User: The target is a DUF2442 domain-containing protein from Bacillota, and the design is a 90-residue minibinder.

Target sequence: MNGRKIISAEINDGNPNAINVKLDNGVLLMLELTPKLHDPKFAEIQTLHLPRTDGSRVYWTNGASLSLDALMALLTDETGSENNT

Starting binder: SSPPVYVWAFELEDENGKMRRVVALATVRDGKLTLYKIVGGKLHETEYDVDPNISDQGVLKFVKEIYRKKFIKTDNKLLVEYLYKNFIDN

Predicted structure:
Amino acid sequence: MNGRKIISAEINDGNPNAINVKLDNGVLLMLELTPKLHDPKFAEIQTLHLPRTDGSRVYWTNGASLSLDALMALLTDETGSENNT
Amino acid sequence: SSPPVYVWAFELEDENGKMRRVVALATVRDGKLTLYKIVGGKLHETEYDVDPNISDQGVLKFVKEIYRKKFIKTDNKLLVEYLYKNFIDN
């Protein structure tokens, strides 16, 4: 495992609740943040328009952040896990 | 240079009307879209002809329509592991 870098993070043109995260090898992650909207920090992102990156994570000015591992884990979020409610 | 690799997750209704998360992994090269799926622990690759000038949003729409026409239960965790091994760590 080497240190994969995030080179850009942008709001998805077709879905304002989604972000595009580009990695330094050309991988494009297109991530819907809908499952995160129950977290107050991520719910507030609708008023924050620009995701940012420092190379290791995506962050917003309200303190919300997602590391590359957290972004990748978002892909495998278990949508059928409602049994814990 | 590496071909573009598209990775995203979206939700669709399964056959029972339950919302299920799907991780999609696709590559596009020279007018061919390859869709990668892990079903029953096995990797499946399916190629489709697409417009050579297909946009990023066109790729998303094309792949979502494949799943919308026929929902396919996939192993999202194994697909992300495949992604790590073949596209993130390489």
């Amino acid at each position: 495992m080497n240190g994969r870098k995030i080179i850009s993070a942008e709001i998805n043109d077709g879905n304002p609740n989604a972000i595009n995260v580009k990695l330094d090898n050309g991988v494009l992650l297109m991530l819907e943040l809908t499952p995160k909207l129950h977290d107050p920090k991520f719910a507030e992102i609708q008023t924050l328009h620009l995701p940012r990156t420092d190379g290791s994570r995506v962050y917003w000015t309200n303190g919300a952040s997602l590391s590359l591992d957290a972004l990748m884990a978002l892909l495998t979020d278990e949508t059928g896990s409602e049994n814990n409610t | 240079s590496s071909p573009p690799v598209y990775v995203w997750a979206f939700e669709l209704e399964d056959e029972n009307g339950k919302m299920r998360r799907v991780v999609a992994l696709a590559t596009v090269r020279d007018g061919k879209l390859t869709l990668y799926k892990i079903v029953g622990g096995k990797l499946h690759e399916t190629e489709y002809d697409v417009d050579p000038n297909i946009s990023d949003q066109g790729v998303l729409k094309f792949v979502k329509e494949i799943y919308r026409k026929k929902f396919i239960k996939t192993d999202n965790k194994l697909l992300v592991e495949y992604l790590y091994k073949n596209f993130i760590d390489n």

Where do they meet?

Advisor: The site centers on a hydrophobic target strand, around Val27 to Met30, and a helix bearing Met72, Leu74 and Leu75. The binder's first strand pairs with that target strand, while its second strand and two helices add contacts around it. All structures here are computed, so every effect on binding is a prediction rather than a measurement. Each candidate is compared with the reference, the best design so far, beginning with the starting binder.

User: What does the mutation Y6W do?

Advisor: Tyr6, on the binder's first strand, rests against target Leu28 and Met30. The candidate scores below the reference. Tryptophan keeps Leu28 but loses Met30, suggesting that the larger ring fits this surface less well, even though binder Ile88 now reaches target Met1.

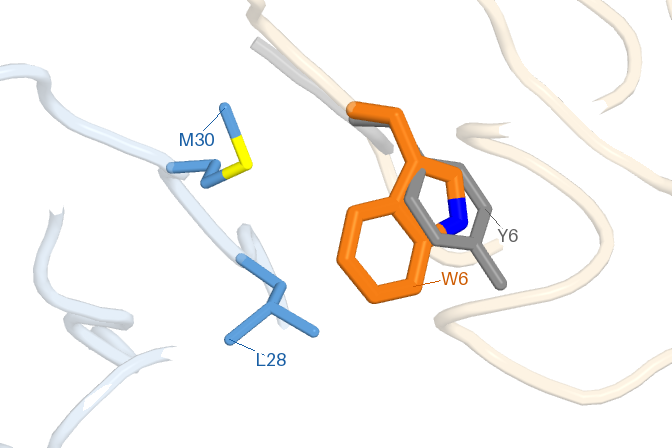
Y6W beside target Leu28 and Met30, with the old side chain gray, the new one orange and target residues blue. In every panel, a dashed line is a polar contact in that particular model; only those that persist from model to model count as bonds in the text.

User: And A9R, on the same strand?

Advisor: Binder Ala9 touches target Leu75. With arginine, the design scores about level with the reference. The new side chain keeps that contact and hydrogen-bonds to the target backbone at Leu74, Leu75 and Asp77, but binder Arg21 loses its bond to Leu74. The two arginines may compete for one site.

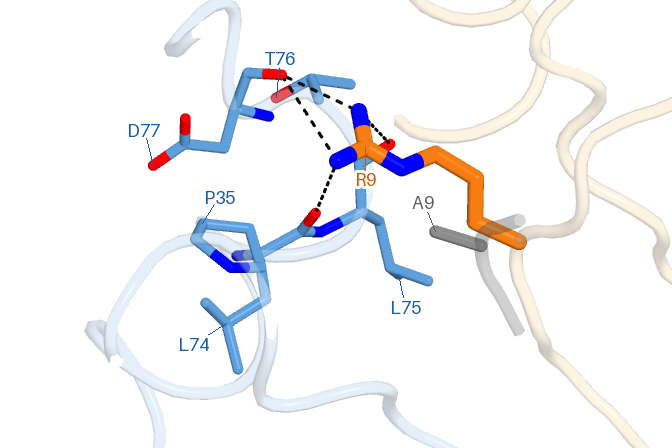
A9R with target Pro35 and Leu74 through Asp77.

User: What about R21I?

Advisor: Arg21, on the binder's second strand, hydrogen-bonds to the backbone of target Leu74 and lies against Asp77. This candidate scores below the reference. Isoleucine touches only target Glu78, and its side chain cannot donate a hydrogen bond, which probably matters at this polar helix end.

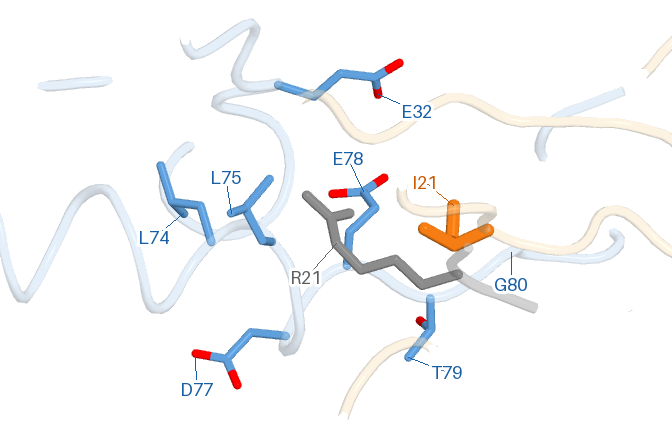
R21I near target Glu32, Leu74, Leu75, Asp77 and Glu78.

User: How does V7Y fare?

Advisor: Binder Val7 pairs its backbone with target Leu28 and Met30, and its side chain meets Leu29 and Leu75. Tyrosine scores below the reference. The modelled placement is too uncertain to describe new contacts, so crowding by the large ring is only a possible explanation.

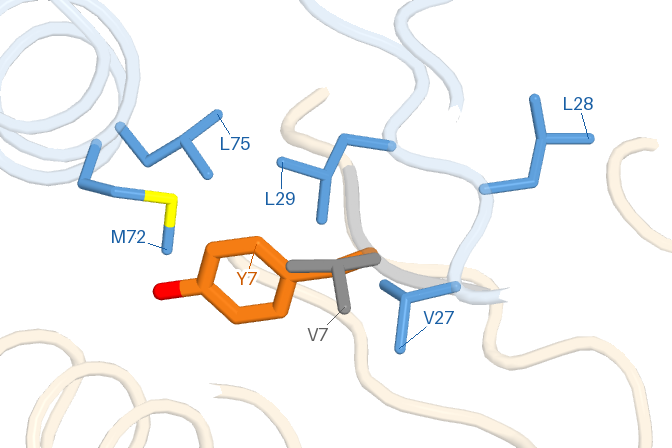
V7Y among target Val27, Leu28, Leu29, Met72 and Leu75.

User: What happens with S2D?

Advisor: Ser2 sits in a loop at the binder's beginning and only grazes target Asn25. The candidate scores about the same as the reference. Aspartate is just as peripheral, which likely explains the result, although binder Tyr84 loses its hydrogen bond to target Asp69.

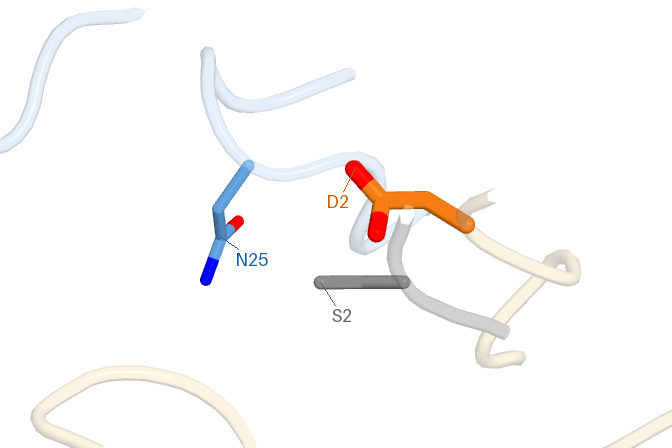
S2D next to target Asn25.

User: What does R21F give?

Advisor: It replaces the binder arginine that engages target Leu74 and Asp77, and it scores below the reference. Like isoleucine, phenylalanine touches target Glu78 and gives up the bond to the backbone, plausibly at a similar cost. Elsewhere, binder Lys64 gains a salt bridge to target Glu32, and binder Tyr84 loses its bond to target Asp69.

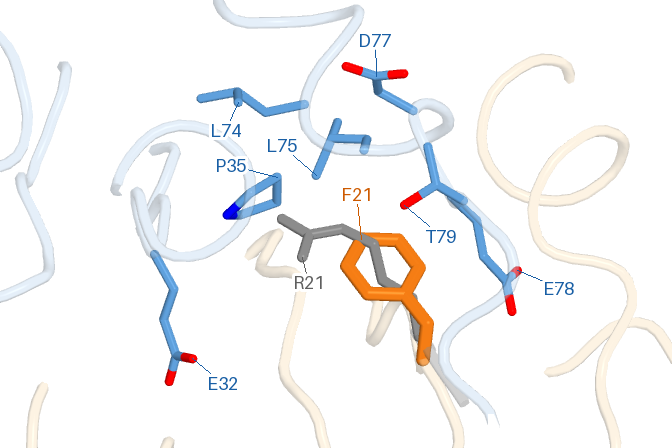
R21F with target Glu32, Pro35, Leu74, Asp77 and Glu78.

User: And W8L?

Advisor: Trp8, on the binder's first strand, leans on target Met30. This candidate scores far above the reference and takes its place. Leucine still touches Met30, and binder Ala9 now forms backbone hydrogen bonds with target Met30 and Glu32, while trading its contact with target Leu75 for Leu31. The smaller side chain seems to let the strands pair over a longer stretch, outweighing the lost bond between binder Tyr84 and target Asp69.

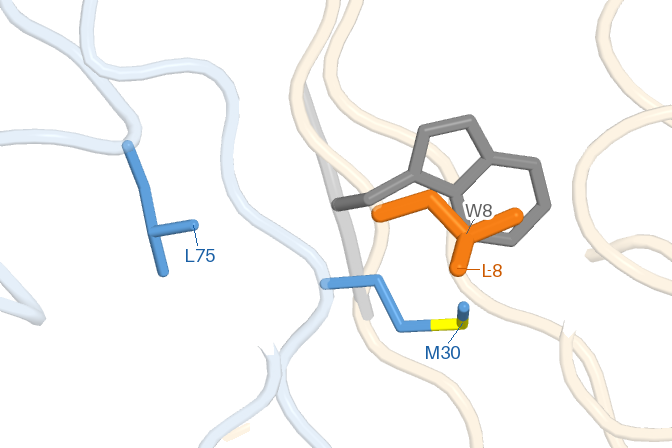
W8L alongside target Met30 and Leu75.

User: With Leu8 carried forward in the binder, what does R20A do?

Advisor: Arg20, on the binder's second strand, merely brushes target Ser81. Alanine scores roughly even with the reference. It makes no lasting target contact, and there was apparently little to lose.

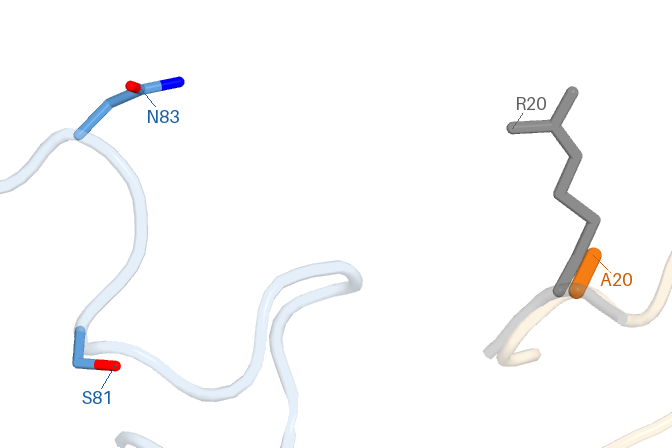
R20A near target Ser81 and Asn83.

User: How about reversing a charge with K18E?

Advisor: Binder Lys18, on the same strand, has no consistent partner on the target. The result is essentially a tie with the reference. Glutamate finds no partner either, so the charge here seems to matter little.

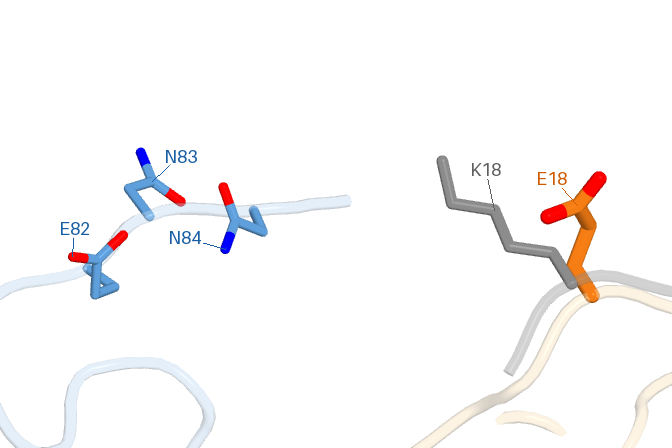
K18E with target Glu82, Asn83 and Asn84.

User: What comes of F87S?

Advisor: Phe87, in the binder's second helix, hydrogen-bonds through its backbone to target Asn25. The candidate scores on a par with the reference. Serine preserves that bond, which needs no particular side chain, so the ring looks dispensable for this contact.

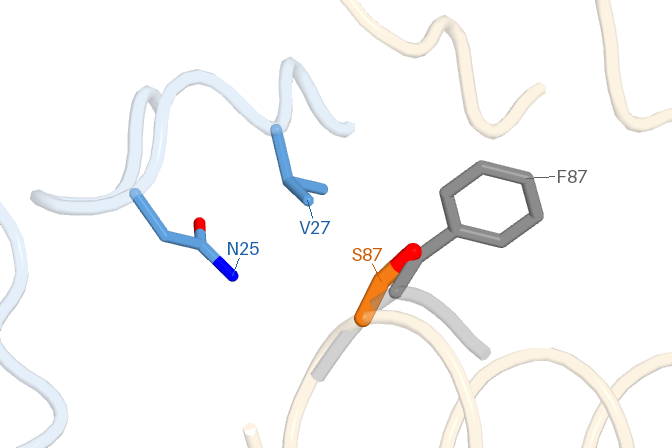
F87S beside target Asn25 and Val27.

User: And R21M?

Advisor: In the current reference, binder Arg21 hydrogen-bonds to the backbones of target Glu32 and Leu74, touches Pro35, and bonds through its own backbone to Ser81. Methionine scores about level with it. Only the Pro35 contact survives, so the contacts do not readily explain the tie. A flexible chain may fit where isoleucine and phenylalanine do not, but those candidates also lack W8L, which clouds the comparison. Arginine stays.

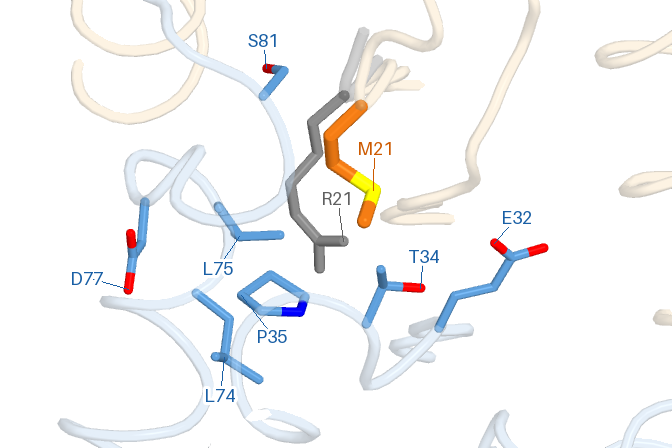
R21M among target Glu32, Pro35, Leu74 and Ser81.

User: What does K64M do?

Advisor: Lys64, in the binder's first helix, forms a salt bridge with target Glu32. The mutation scores above the reference and is carried forward. Methionine settles against target Met30, as does binder Phe10, while binder Tyr6 lets go of it. Binder Ala9 also shifts from target Leu31 back to Leu75. Nonpolar cover for Met30 is probably worth more than the salt bridge, since charged pairs must compete with water.

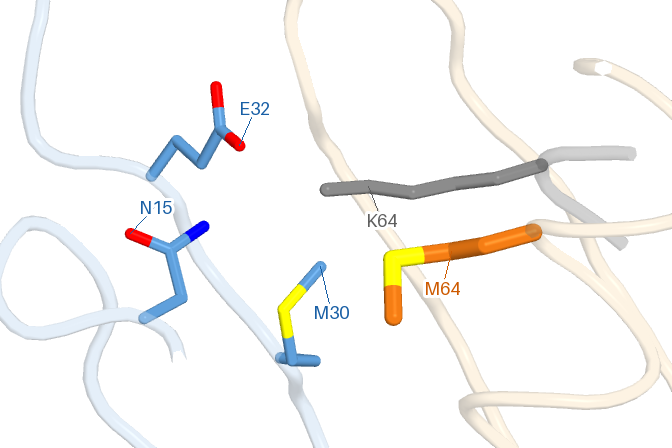
K64M with target Asn15, Met30 and Glu32.

User: How does E11P compare?

Advisor: Glu11, on the binder's first strand, makes a backbone hydrogen bond to target Glu32 and touches Thr34. Proline scores above the reference, making this candidate the new one. Its ring rests against Glu32, and binder Met19 and Arg20 gain hydrogen bonds to target Glu82. Removing a negative charge near Glu32 may help, as may a stiffer backbone.

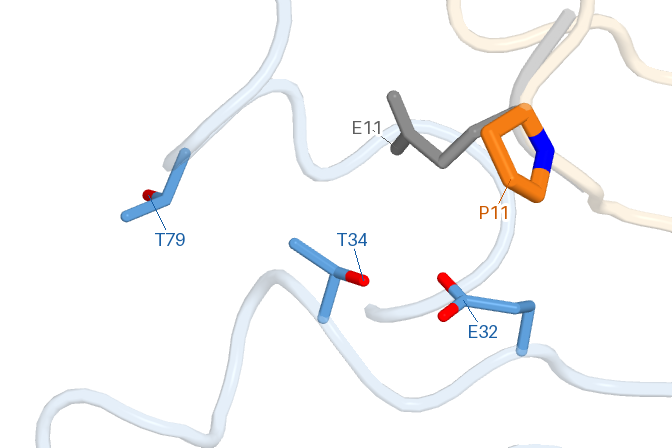
E11P near target Glu32, Thr34 and Thr79.

User: What if that position then changes by P11D?

Advisor: Binder Pro11 lies against target Glu32. With aspartate there, the design scores below the reference. The new residue hydrogen-bonds to target Glu32 and Thr34, but brings its negative charge close to Glu32, and the bonds to target Glu82 disappear. Repulsion and those lost bonds could explain why both acidic residues trail proline.

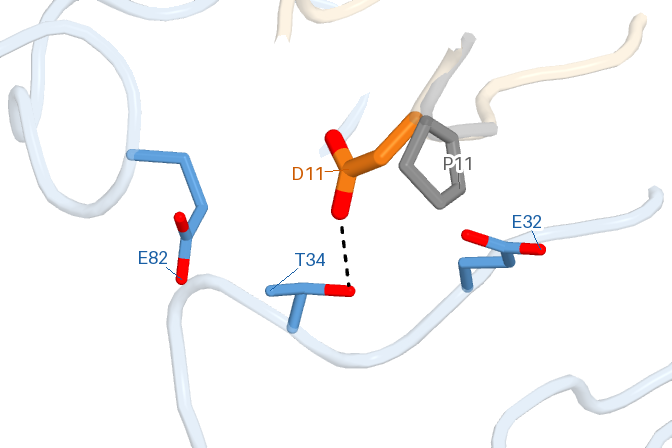
P11D beside target Glu32, Thr34 and Glu82.

User: What about V5E?

Advisor: Val5, early in the binder's first strand, pairs its backbone with target Gly26 and Leu28 and sits against Val27. This candidate scores far below the reference. Glutamate retains only the Leu28 pairing, and more distant contacts go too, including binder Phe10 with target Met30. A charge beside this hydrophobic patch probably loosens the end of the paired strands.

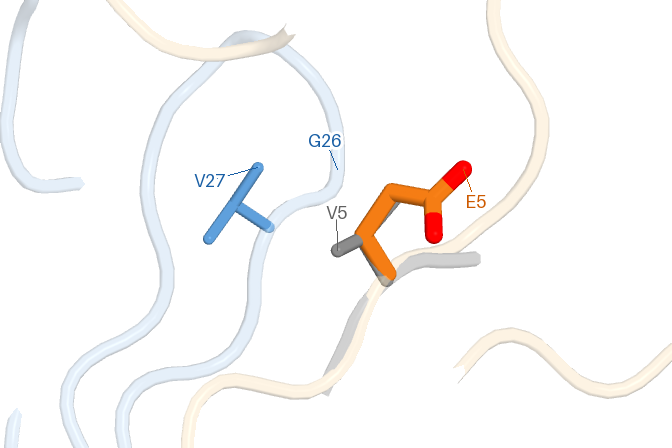
V5E next to target Gly26 and Val27.

User: And Q57S?

Advisor: Gln57, in the binder's first helix, hydrogen-bonds to target Asn12 and touches Asp13. Serine scores much like the reference. It bonds to Asp13 instead, so one polar contact appears to substitute for another.

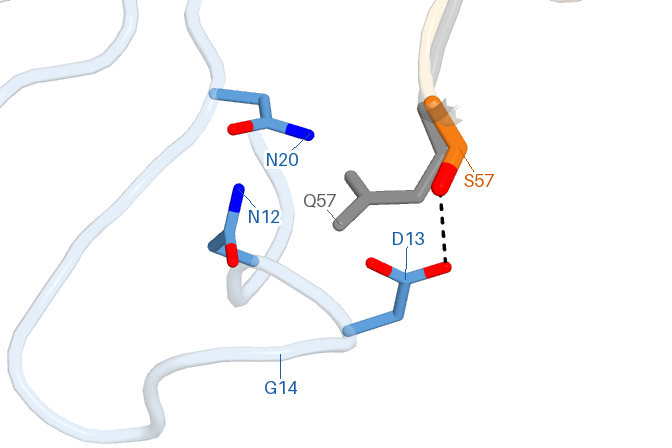
Q57S with target Asn12, Asp13, Gly14 and Asn20.

User: What is the effect of I88W?

Advisor: Ile88, in the binder's second helix, touches target Met1 and makes a backbone hydrogen bond to Arg4. The candidate scores about even with the reference. Tryptophan spreads across target Met1, Arg4, Leu23, Val27 and Met72, and binder Asp89 gains a salt bridge to target Arg4. Hydrogen bonds lost by binder Arg20 and Phe87 may offset this, though the contacts give no clear answer.

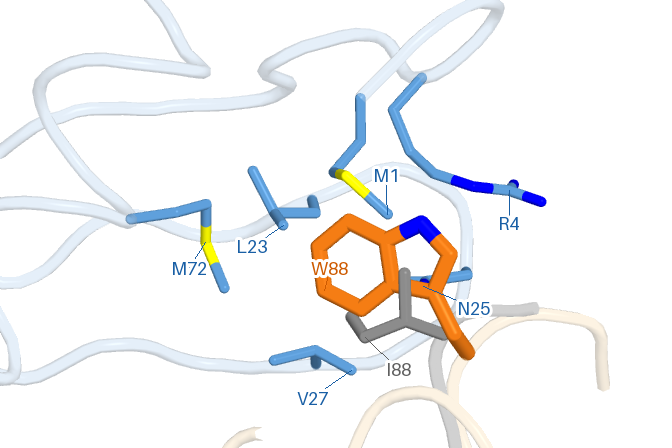
I88W among target Met1, Arg4, Leu23, Asn25, Val27 and Met72.

User: How does K18R fare?

Advisor: In this reference, binder Lys18 touches target Glu82. Arginine scores about the same. It keeps that contact and adds a hydrogen bond to target Thr85, but the target's tail is likely mobile, so a bond there may be worth little.

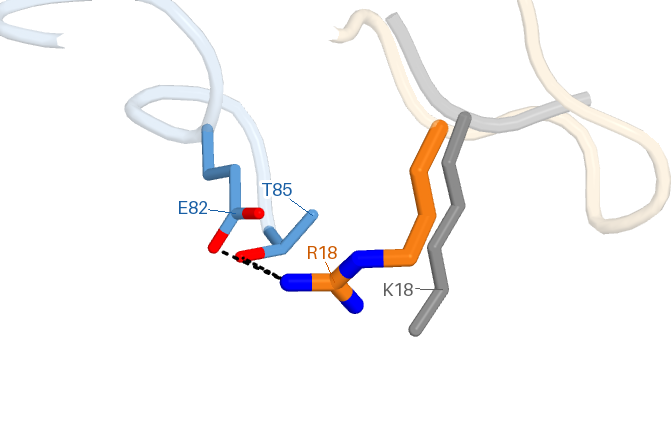
K18R alongside target Glu82 and Thr85.

User: Which design is best overall?

Advisor: The one carrying W8L, E11P and K64M. It scores far above the starting binder, and its interface is predicted with confidence.

Final binder: SSPPVYVLAFPLEDENGKMRRVVALATVRDGKLTLYKIVGGKLHETEYDVDPNISDQGVLKFVMEIYRKKFIKTDNKLLVEYLYKNFIDN

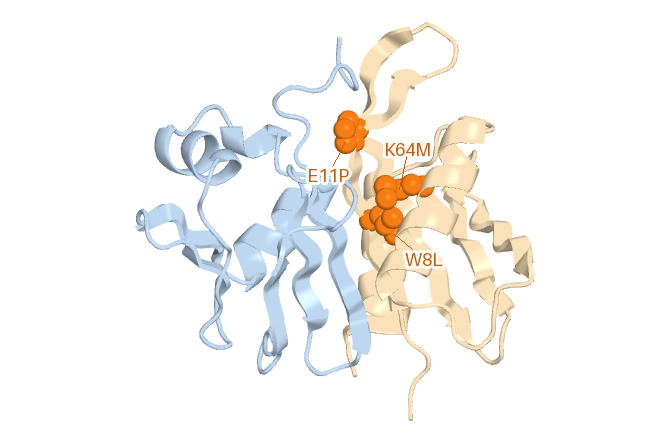
The whole final complex, with the target pale blue, the binder pale orange and the side chains changed by W8L, E11P and K64M as orange spheres.

User: So what does this target want from a binder?

Advisor: The predictions favor a binder strand whose positions 5, 7 and 9 pair with the target backbone from Gly26 to Glu32. Compact nonpolar side chains suit it: binder Val5 against target Val27, binder Val7 against target Leu29 and Leu75, and binder Ala9 against target Leu75, although arginine is tolerated at 9. Around target Met30, they favor a hydrophobic cluster of binder Leu8, Phe10, Leu60 and Met64, with leucine in place of tryptophan at 8 giving the largest predicted gain.

Near target Glu32, proline is preferred at binder position 11. Arginine at binder position 21 suits the target backbone around Leu74, though methionine matches it in a design containing Leu8. The mutations at binder positions 2, 18, 20, 57, 87 and 88 make little difference, even when they add contacts.

The predictions argue against tryptophan at binder positions 6 and 8, tyrosine at 7, and isoleucine or phenylalanine at 21, at least in the starting design. They also disfavor acidic side chains at 11 and, most strongly, glutamate at 5.